The starting design was a 72-residue minibinder that lay along an exposed strand of a bacterial endonuclease, pairing with it backbone to backbone while its helix covered the neighbouring surface. All structures and outcomes here were computed rather than measured, so read every effect on binding as a prediction.

Target sequence: MYLYIVQSQKDFSFYIGTTERLMERLKEHNKGLSTFTRTKRPWILVYCEWYRSKTDCLKRERQLKKHKMGWRKIKERIKNSIMRG

Starting binder: QYSVEAPSTRRRDIEDGEDGTYRIIFPVLMRVRDADGELVVRPVVVVVVTPKNDEAEAEEVFARFLREFSAQ

Backbone model:
Amino acid sequence: MYLYIVQSQKDFSFYIGTTERLMERLKEHNKGLSTFTRTKRPWILVYCEWYRSKTDCLKRERQLKKHKMGWRKIKERIKNSIMRG
Amino acid sequence: QYSVEAPSTRRRDIEDGEDGTYRIIFPVLMRVRDADGELVVRPVVVVVVTPKNDEAEAEEVFARFLREFSAQ
């Protein structure tokens, strides 16, 4: 299961999600099939983590959405992949 | 809209996770479309998180990632 982070190319904001099918989920976001991401298309993948355990993946998503320290470490690692909004 | 520009023949930093897992890190270059419709090459970081240092599993997961994104 993937935890993934995409960045809007419209306003450079980020979206964190989880999925079993990463490419298919990215296509859905860019086709406007998700309310949260529809208006800020297009989105590009900037980071992902694969987990064998779905439970661990969902825990990681909750952690990143709740605690900015973990997100800050990711941003530093991927700073060459993201645009500063 | 995604494709892998260059094959990654390496890796992979291996880091300790906070919960006793290993993080096997695969940087990759991906061709994506920006807001203007132009194809640009962007680095993407793919991490495989495992409960033990299982590089064989991580390589297989990353190979599956590459196949999925190359089929576009």
């Amino acid at each position: 299961m993937y935890l993934y982070i995409v960045q809007s190319q419209k306003d450079f904001s980020f979206y964190i999600g989880t999925t079993e099918r990463l490419m298919e989920r990215l296509k859905e976001h860019n086709k406007g099939l998700s309310t949260f991401t529809r208006t800020k298309r297009p989105w590009i993948l900037v980071y992902c983590e694969w987990y064998r355990s779905k439970t661990d993946c969902l825990k990681r998503e909750r952690q990143l959405k709740k605690h900015k320290m973990g997100w800050r470490k990711i941003k530093e690692r991927i700073k060459n992949s993201i645009m500063r909004g | 809209q995604y494709s892998v520009e260059a094959p990654s023949t390496r890796r992979r930093d291996i880091e300790d996770g906070e919960d006793g897992t290993y993080r096997i890190i695969f940087p990759v270059l991906m061709r994506v479309r920006d807001a203007d419709g132009e194809l640009v090459v962007r680095p993407v970081v793919v991490v495989v998180v495992t409960p033990k240092n299982d590089e064989a599993e991580a390589e297989e997961v990353f190979a599956r990632f590459l196949r999925e994104f190359s089929a576009q």

The binder's fourth strand made the pairing, with V45, V47 and V49 hydrogen-bonded to the backbone of target C48 and W50. From the binder's helix, E57 and V61 rested against target W50, while F65 and F69 reached into a hydrophobic patch formed by target L22, M23, L26 and L45. Binder E15, R23 and E57 made salt bridges to target R77, E49 and R52, respectively. Each design below was built on the best one so far, which I call the reference, and compared with it. Replacements always refer to the binder.

The first design carried V45I/F69Y, and predicted binding was essentially unchanged. Isoleucine on the fourth strand kept valine's contacts with target Y47, R77 and I78. On the helix, tyrosine held on to target M23 but lost L22, L26 and L45. Binder M30 and F65 picked up contacts in that patch, which may have compensated. The starting design remained the reference.

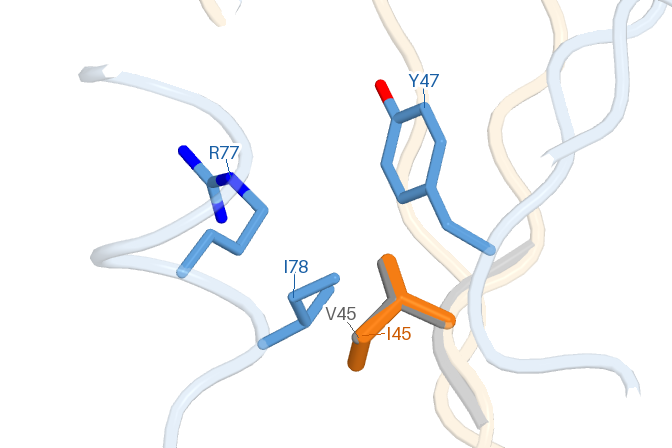
V45I beside target Y47, R77 and I78, with the old side chain in gray, the new one in orange and target residues in blue. Dashes in these pictures mark polar contacts in a single prediction; the text counts only contacts that most of the models share.

With T50V/E68D, predicted binding was improved. Position 50 on the fourth strand went from having no steady target contact to just grazing target W50. The shorter aspartate on the helix gave up a hydrogen bond to the backbone of target M23 and only brushed that residue. These contacts don't explain the gain, though valine may have suited the strand's surroundings better than the polar threonine. This design became the reference.

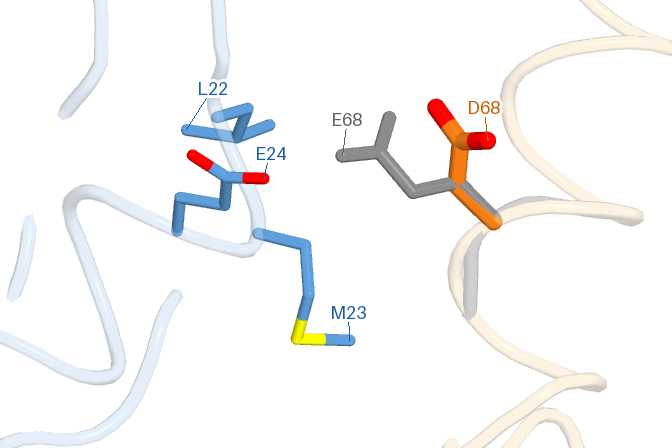
E68D with target L22, M23 and E24.

V47L/V49L was expected to be a much weaker binder. Both leucines kept the backbone pairing, but position 47 lost its contact with target Y47, and binder R23 lost both a hydrogen bond to Y47 and its salt bridge to target E49. Valine is compact and favors strands, so the longer leucines plausibly fitted less well and displaced the arginine. Neither was kept.

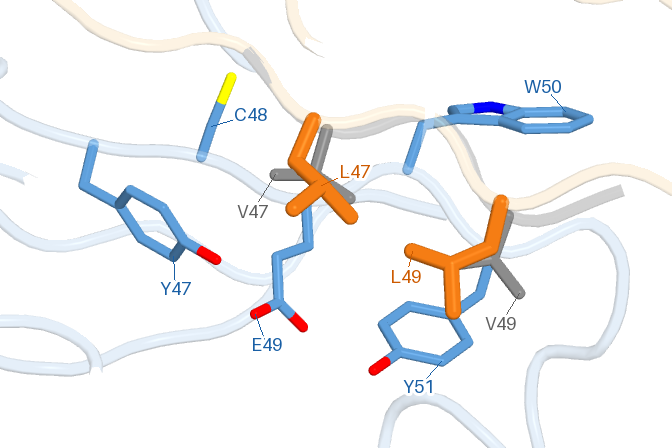
V47L/V49L against target Y47, C48, E49, W50 and Y51.

A35E/V47K made a poorer predicted binder and was dropped. In the loop, alanine had nestled against target Q9 and P42, whereas glutamate only skimmed P42. The lysine formed a salt bridge with target E49, but it lost Y47 and sat near the like charge of target R60. Binder R23 again lost its bonds to Y47 and E49, so the new salt bridge merely took the place of an existing one.

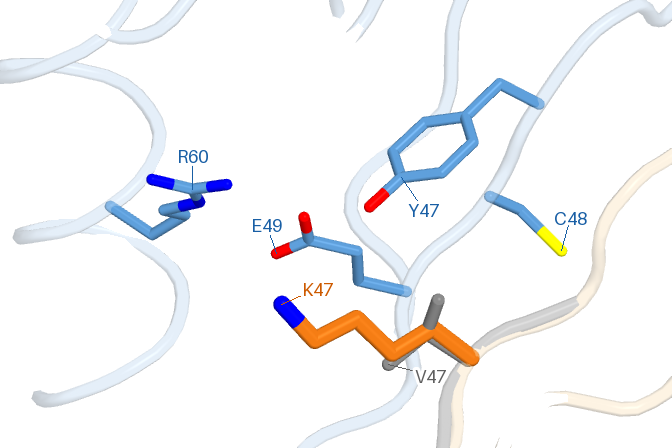
V47K among target Y47, C48, E49 and R60.

Predicted binding stayed about level with R42K/R64K. On the fourth strand, lysine traded arginine's hydrogen bond to the backbone of target S81 and its contact with M83 for a contact with target I44. Helix position 64 lost only a faint touch on target W50. Neither arginine seemed essential when the charge was preserved, and the reference stood.

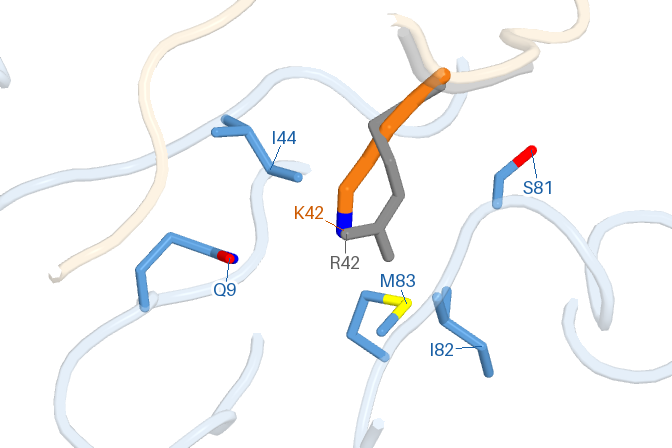
R42K with target Q9, I44, S81, I82 and M83.

The model rated R42I/P51Y/V61L far less likely to bind. Isoleucine shifted to target I44 much as lysine had. Tyrosine, at the end of the fourth strand, left target R52 and hydrogen-bonded to D56. Leucine on the helix still met target W50, but binder V48 and E57 no longer did. Disturbed packing around that tryptophan was a plausible cause, and new contacts elsewhere, including a salt bridge from binder D19 to target K59, did not make up the loss. The three replacements could not be judged separately, and none was retained.

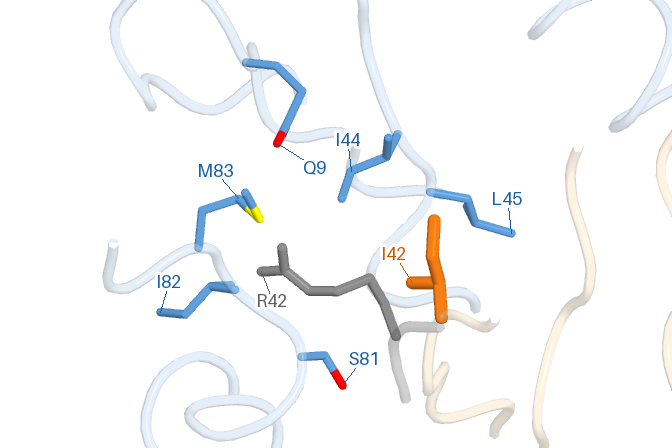
R42I with target Q9, I44, L45, S81, I82 and M83.

V49A/D68L was predicted to bind more weakly, so it too was set aside. Alanine preserved the backbone bond to target W50 and still touched Y51, while leucine on the helix made only glancing contact with target Y2 and M23. The contacts offered no clear explanation. Alanine covers less surface and favors strands less than valine, which may have mattered in the paired segment.

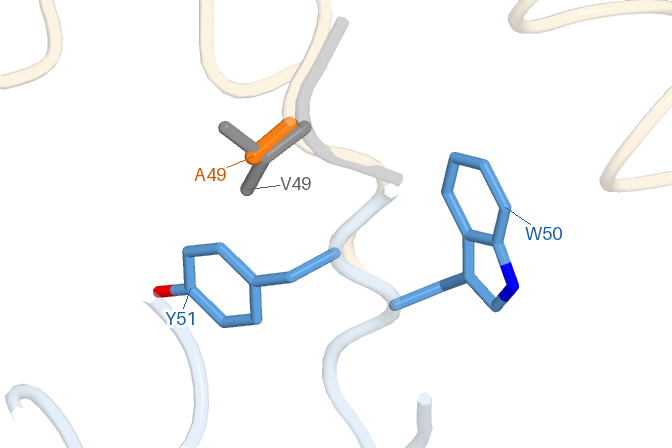
V49A next to target W50 and Y51.

V32R/P43S left predicted binding about where it was. Arginine on the third strand lost valine's contact with target I44. Serine on the fourth gave up proline's packing against target N80 and S81, but kept the backbone bond to S81 and added another hydrogen bond to it. Binder Y2 lost some contacts while V45 gained a backbone bond to target V46, so gains and losses may have cancelled. The reference did not change.

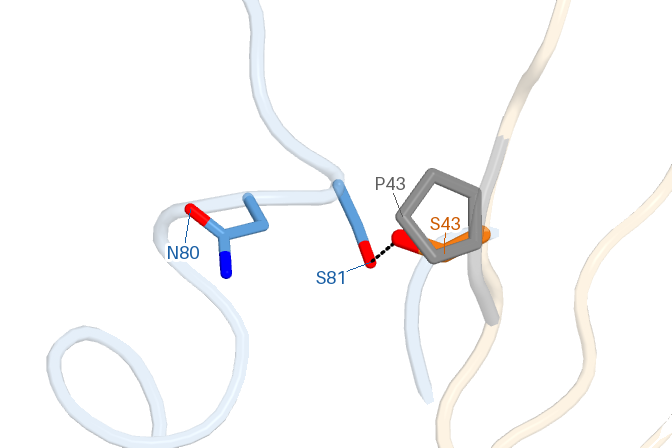
P43S beside target N80 and S81.

Y2F/V45L/F69L was expected to be a stronger binder. Leucine at 45 kept the backbone pairing and the contacts with target Y47 and I78, and it reached R77, which valine had not steadily done in the reference. On the first strand, phenylalanine lost tyrosine's hydrogen bonds to the target backbone and retained only target L26. Leucine on the helix retained only target M23, which binder F65 now touched as well. A better fit at 45 was one possible reason, although the valine and isoleucine seen earlier had also reached R77, and the shrinking contacts elsewhere left the gain largely unexplained. All three replacements went into the new reference.

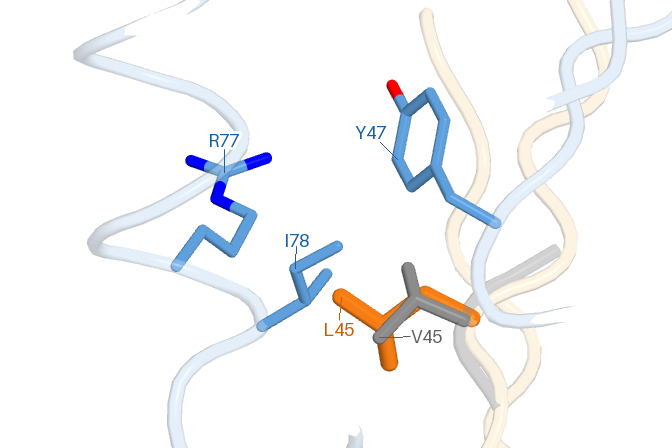
V45L against target Y47, R77 and I78.

Predicted binding was reduced by D34S/E57Y/D68S, and the design was discarded. The serines changed little, since the aspartates had only brushed the target, at Q9 and P42 from position 34 and at M23 from 68. Tyrosine on the helix hydrogen-bonded to target W50 but gave up glutamate's packing against that ring and its salt bridge to R52. Binder P51 also came away from R52, making this corner the likeliest source of the loss.

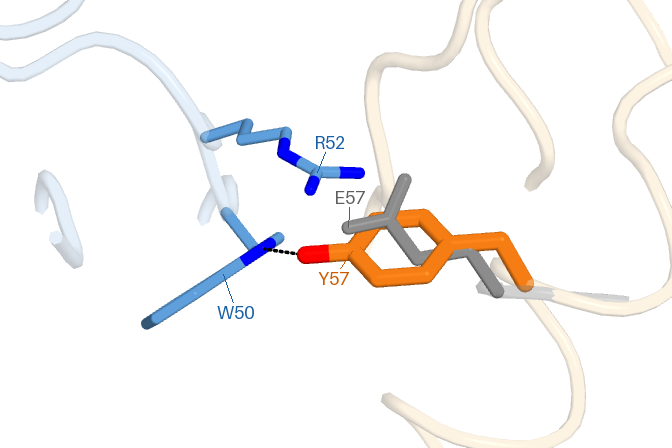
E57Y with target W50 and R52.

I25F/E60R was a better predicted binder. On the third strand, isoleucine had scarcely reached target R77, whereas phenylalanine lay against it. An aromatic face is a good partner for arginine's flat, charged end and its aliphatic stem. Binder E18 also gained a salt bridge to target K59, and L45 a backbone bond to target V46. Helix position 60 had no steady target contact before or after, so the phenylalanine was the more obvious explanation, though it was not tested alone. The pair was carried forward as the reference.

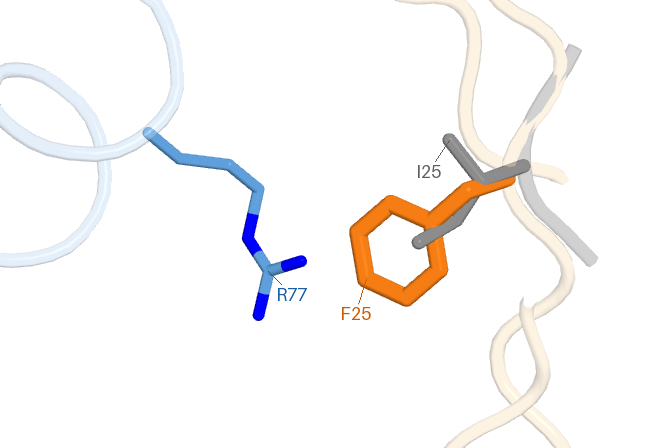
I25F beside target R77.

V41D/L69F was less likely to bind, by the model, and was not adopted. Position 41 on the fourth strand made no steady target contact with either side chain. The restored phenylalanine reached target L22 and L26 as well as M23, but binder F2 lost L26 and F65 lost M23. The larger ring may have crowded its neighbours off the patch, and aspartate, a poor strand former, may have added to the cost.

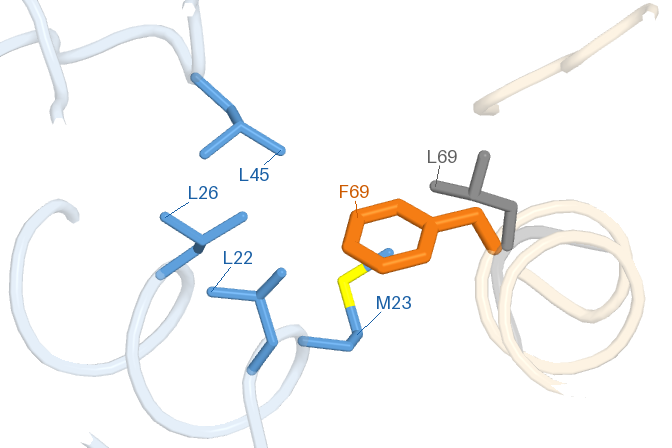
L69F among target L22, M23, L26 and L45.

With S3T/N53S/L69F, the design was predicted to bind much more weakly. Neither first-strand position 3 nor loop position 53 had a steady target contact, before or after. Phenylalanine touched target M23 and L45, and binder F2 again lost L26. The salt bridge from binder E18 to target K59 and the contact of binder P51 with target R52 also disappeared. This was consistent with leucine suiting position 69 better in this background, but the other replacements could have contributed. The reference stayed.

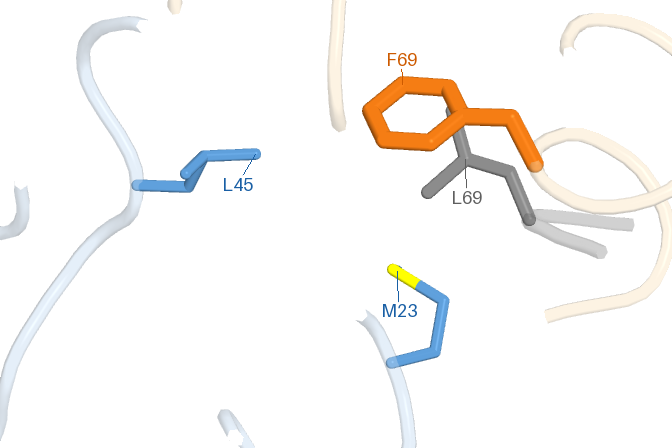
L69F with target M23 and L45.

S3T/V32L was expected to be a weaker binder and was left behind. Leucine met target I44 just as valine had, and threonine stayed clear of the target. Binder F2 lost target L26 once more, this time with position 69 unaltered. Threonine may have nudged the adjacent ring out of place, so S3T was also a suspect in the previous design.

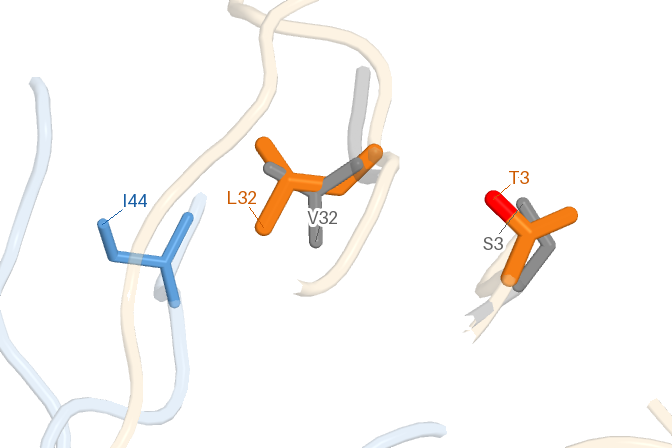
S3T/V32L with target I44.

Predicted binding was sharply reduced with F25L/E57D. Leucine still touched target R77, though without an aromatic face. Aspartate kept the salt bridge to target R52 but no longer lay against W50, which suggested that glutamate's length mattered along with its charge. Binder L45 also lost its backbone bond to target V46, and P51 its contact with R52. Either replacement could have done the damage, and both were rejected.

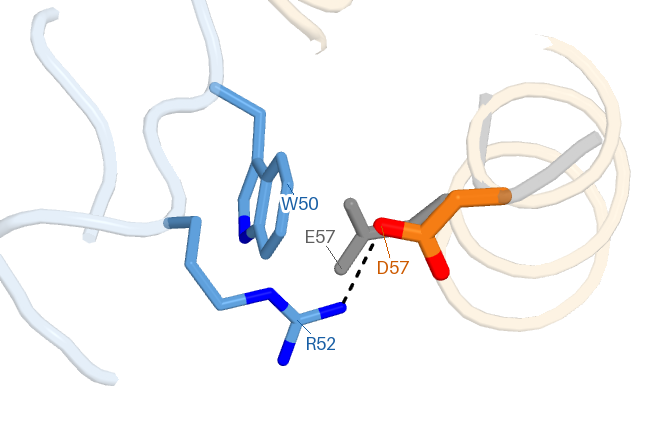
E57D with target W50 and R52.

I24V/L29T/A35E gave a poorer predicted binder. The two third-strand positions had no steady target contact in either form, so any effect probably came through the binder's own fold. Glutamate in the loop lost alanine's contact with target P42, echoing the earlier A35E design, and binder E57 slipped off target W50. The reference was retained.

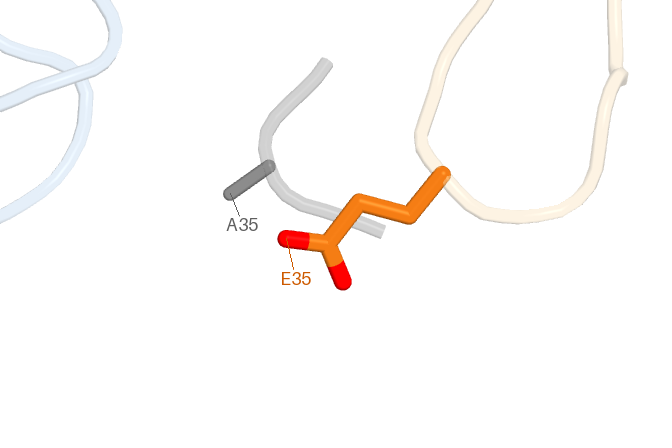
A35E with the old binder laid onto the new pose, where no target residue is close enough to be drawn.

The best design overall was the one reached with I25F/E60R, which carried Y2F/I25F/V45L/T50V/E60R/E68D/F69L relative to the start. It was a far better predicted binder than the starting design, with a confidently modelled interface.

Final binder: QFSVEAPSTRRRDIEDGEDGTYRIFFPVLMRVRDADGELVVRPVLVVVVVPKNDEAEAERVFARFLRDLSAQ

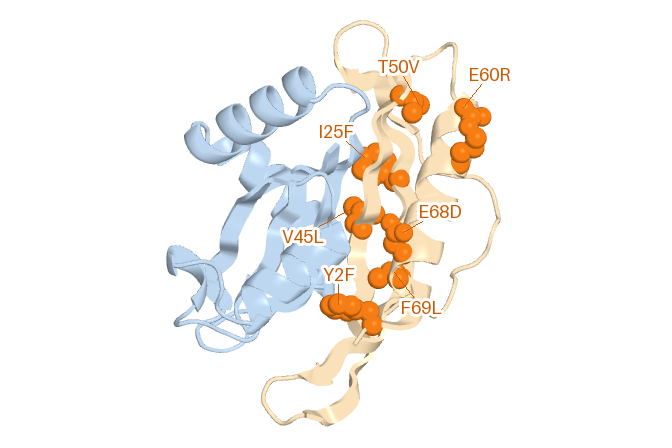
The whole final complex, with the target in pale blue, the binder in pale orange and the side chains that differ from the start as orange spheres.

For this target, the predictions favored a strand paired with target V46, C48 and W50, with compact valines at binder positions 47 and 49 and a leucine at 45 against target Y47, R77 and I78. They favored an aromatic ring at binder 25 against target R77, and an arginine at 23 free to reach target Y47 and E49. Target W50 was best covered by binder V48, V61 and E57, the glutamate being long enough to touch the ring while bridging to target R52. At the hydrophobic patch around target L22, M23 and L26, the preferred combination was binder F2 and F65 with the smaller leucine at 69, and a small alanine at binder 35 suited target P42.

Since the replacements always came in groups, the warnings are inferences too. The predictions argued against leucine or lysine at 47, leucine or alanine at 49, aspartate or tyrosine at 57, glutamate at 35, threonine at 3, and a return to phenylalanine at 69 once F2 was in place. They also gave no reason to chase a new salt bridge or hydrogen bond at the expense of packing against target Y47 or W50.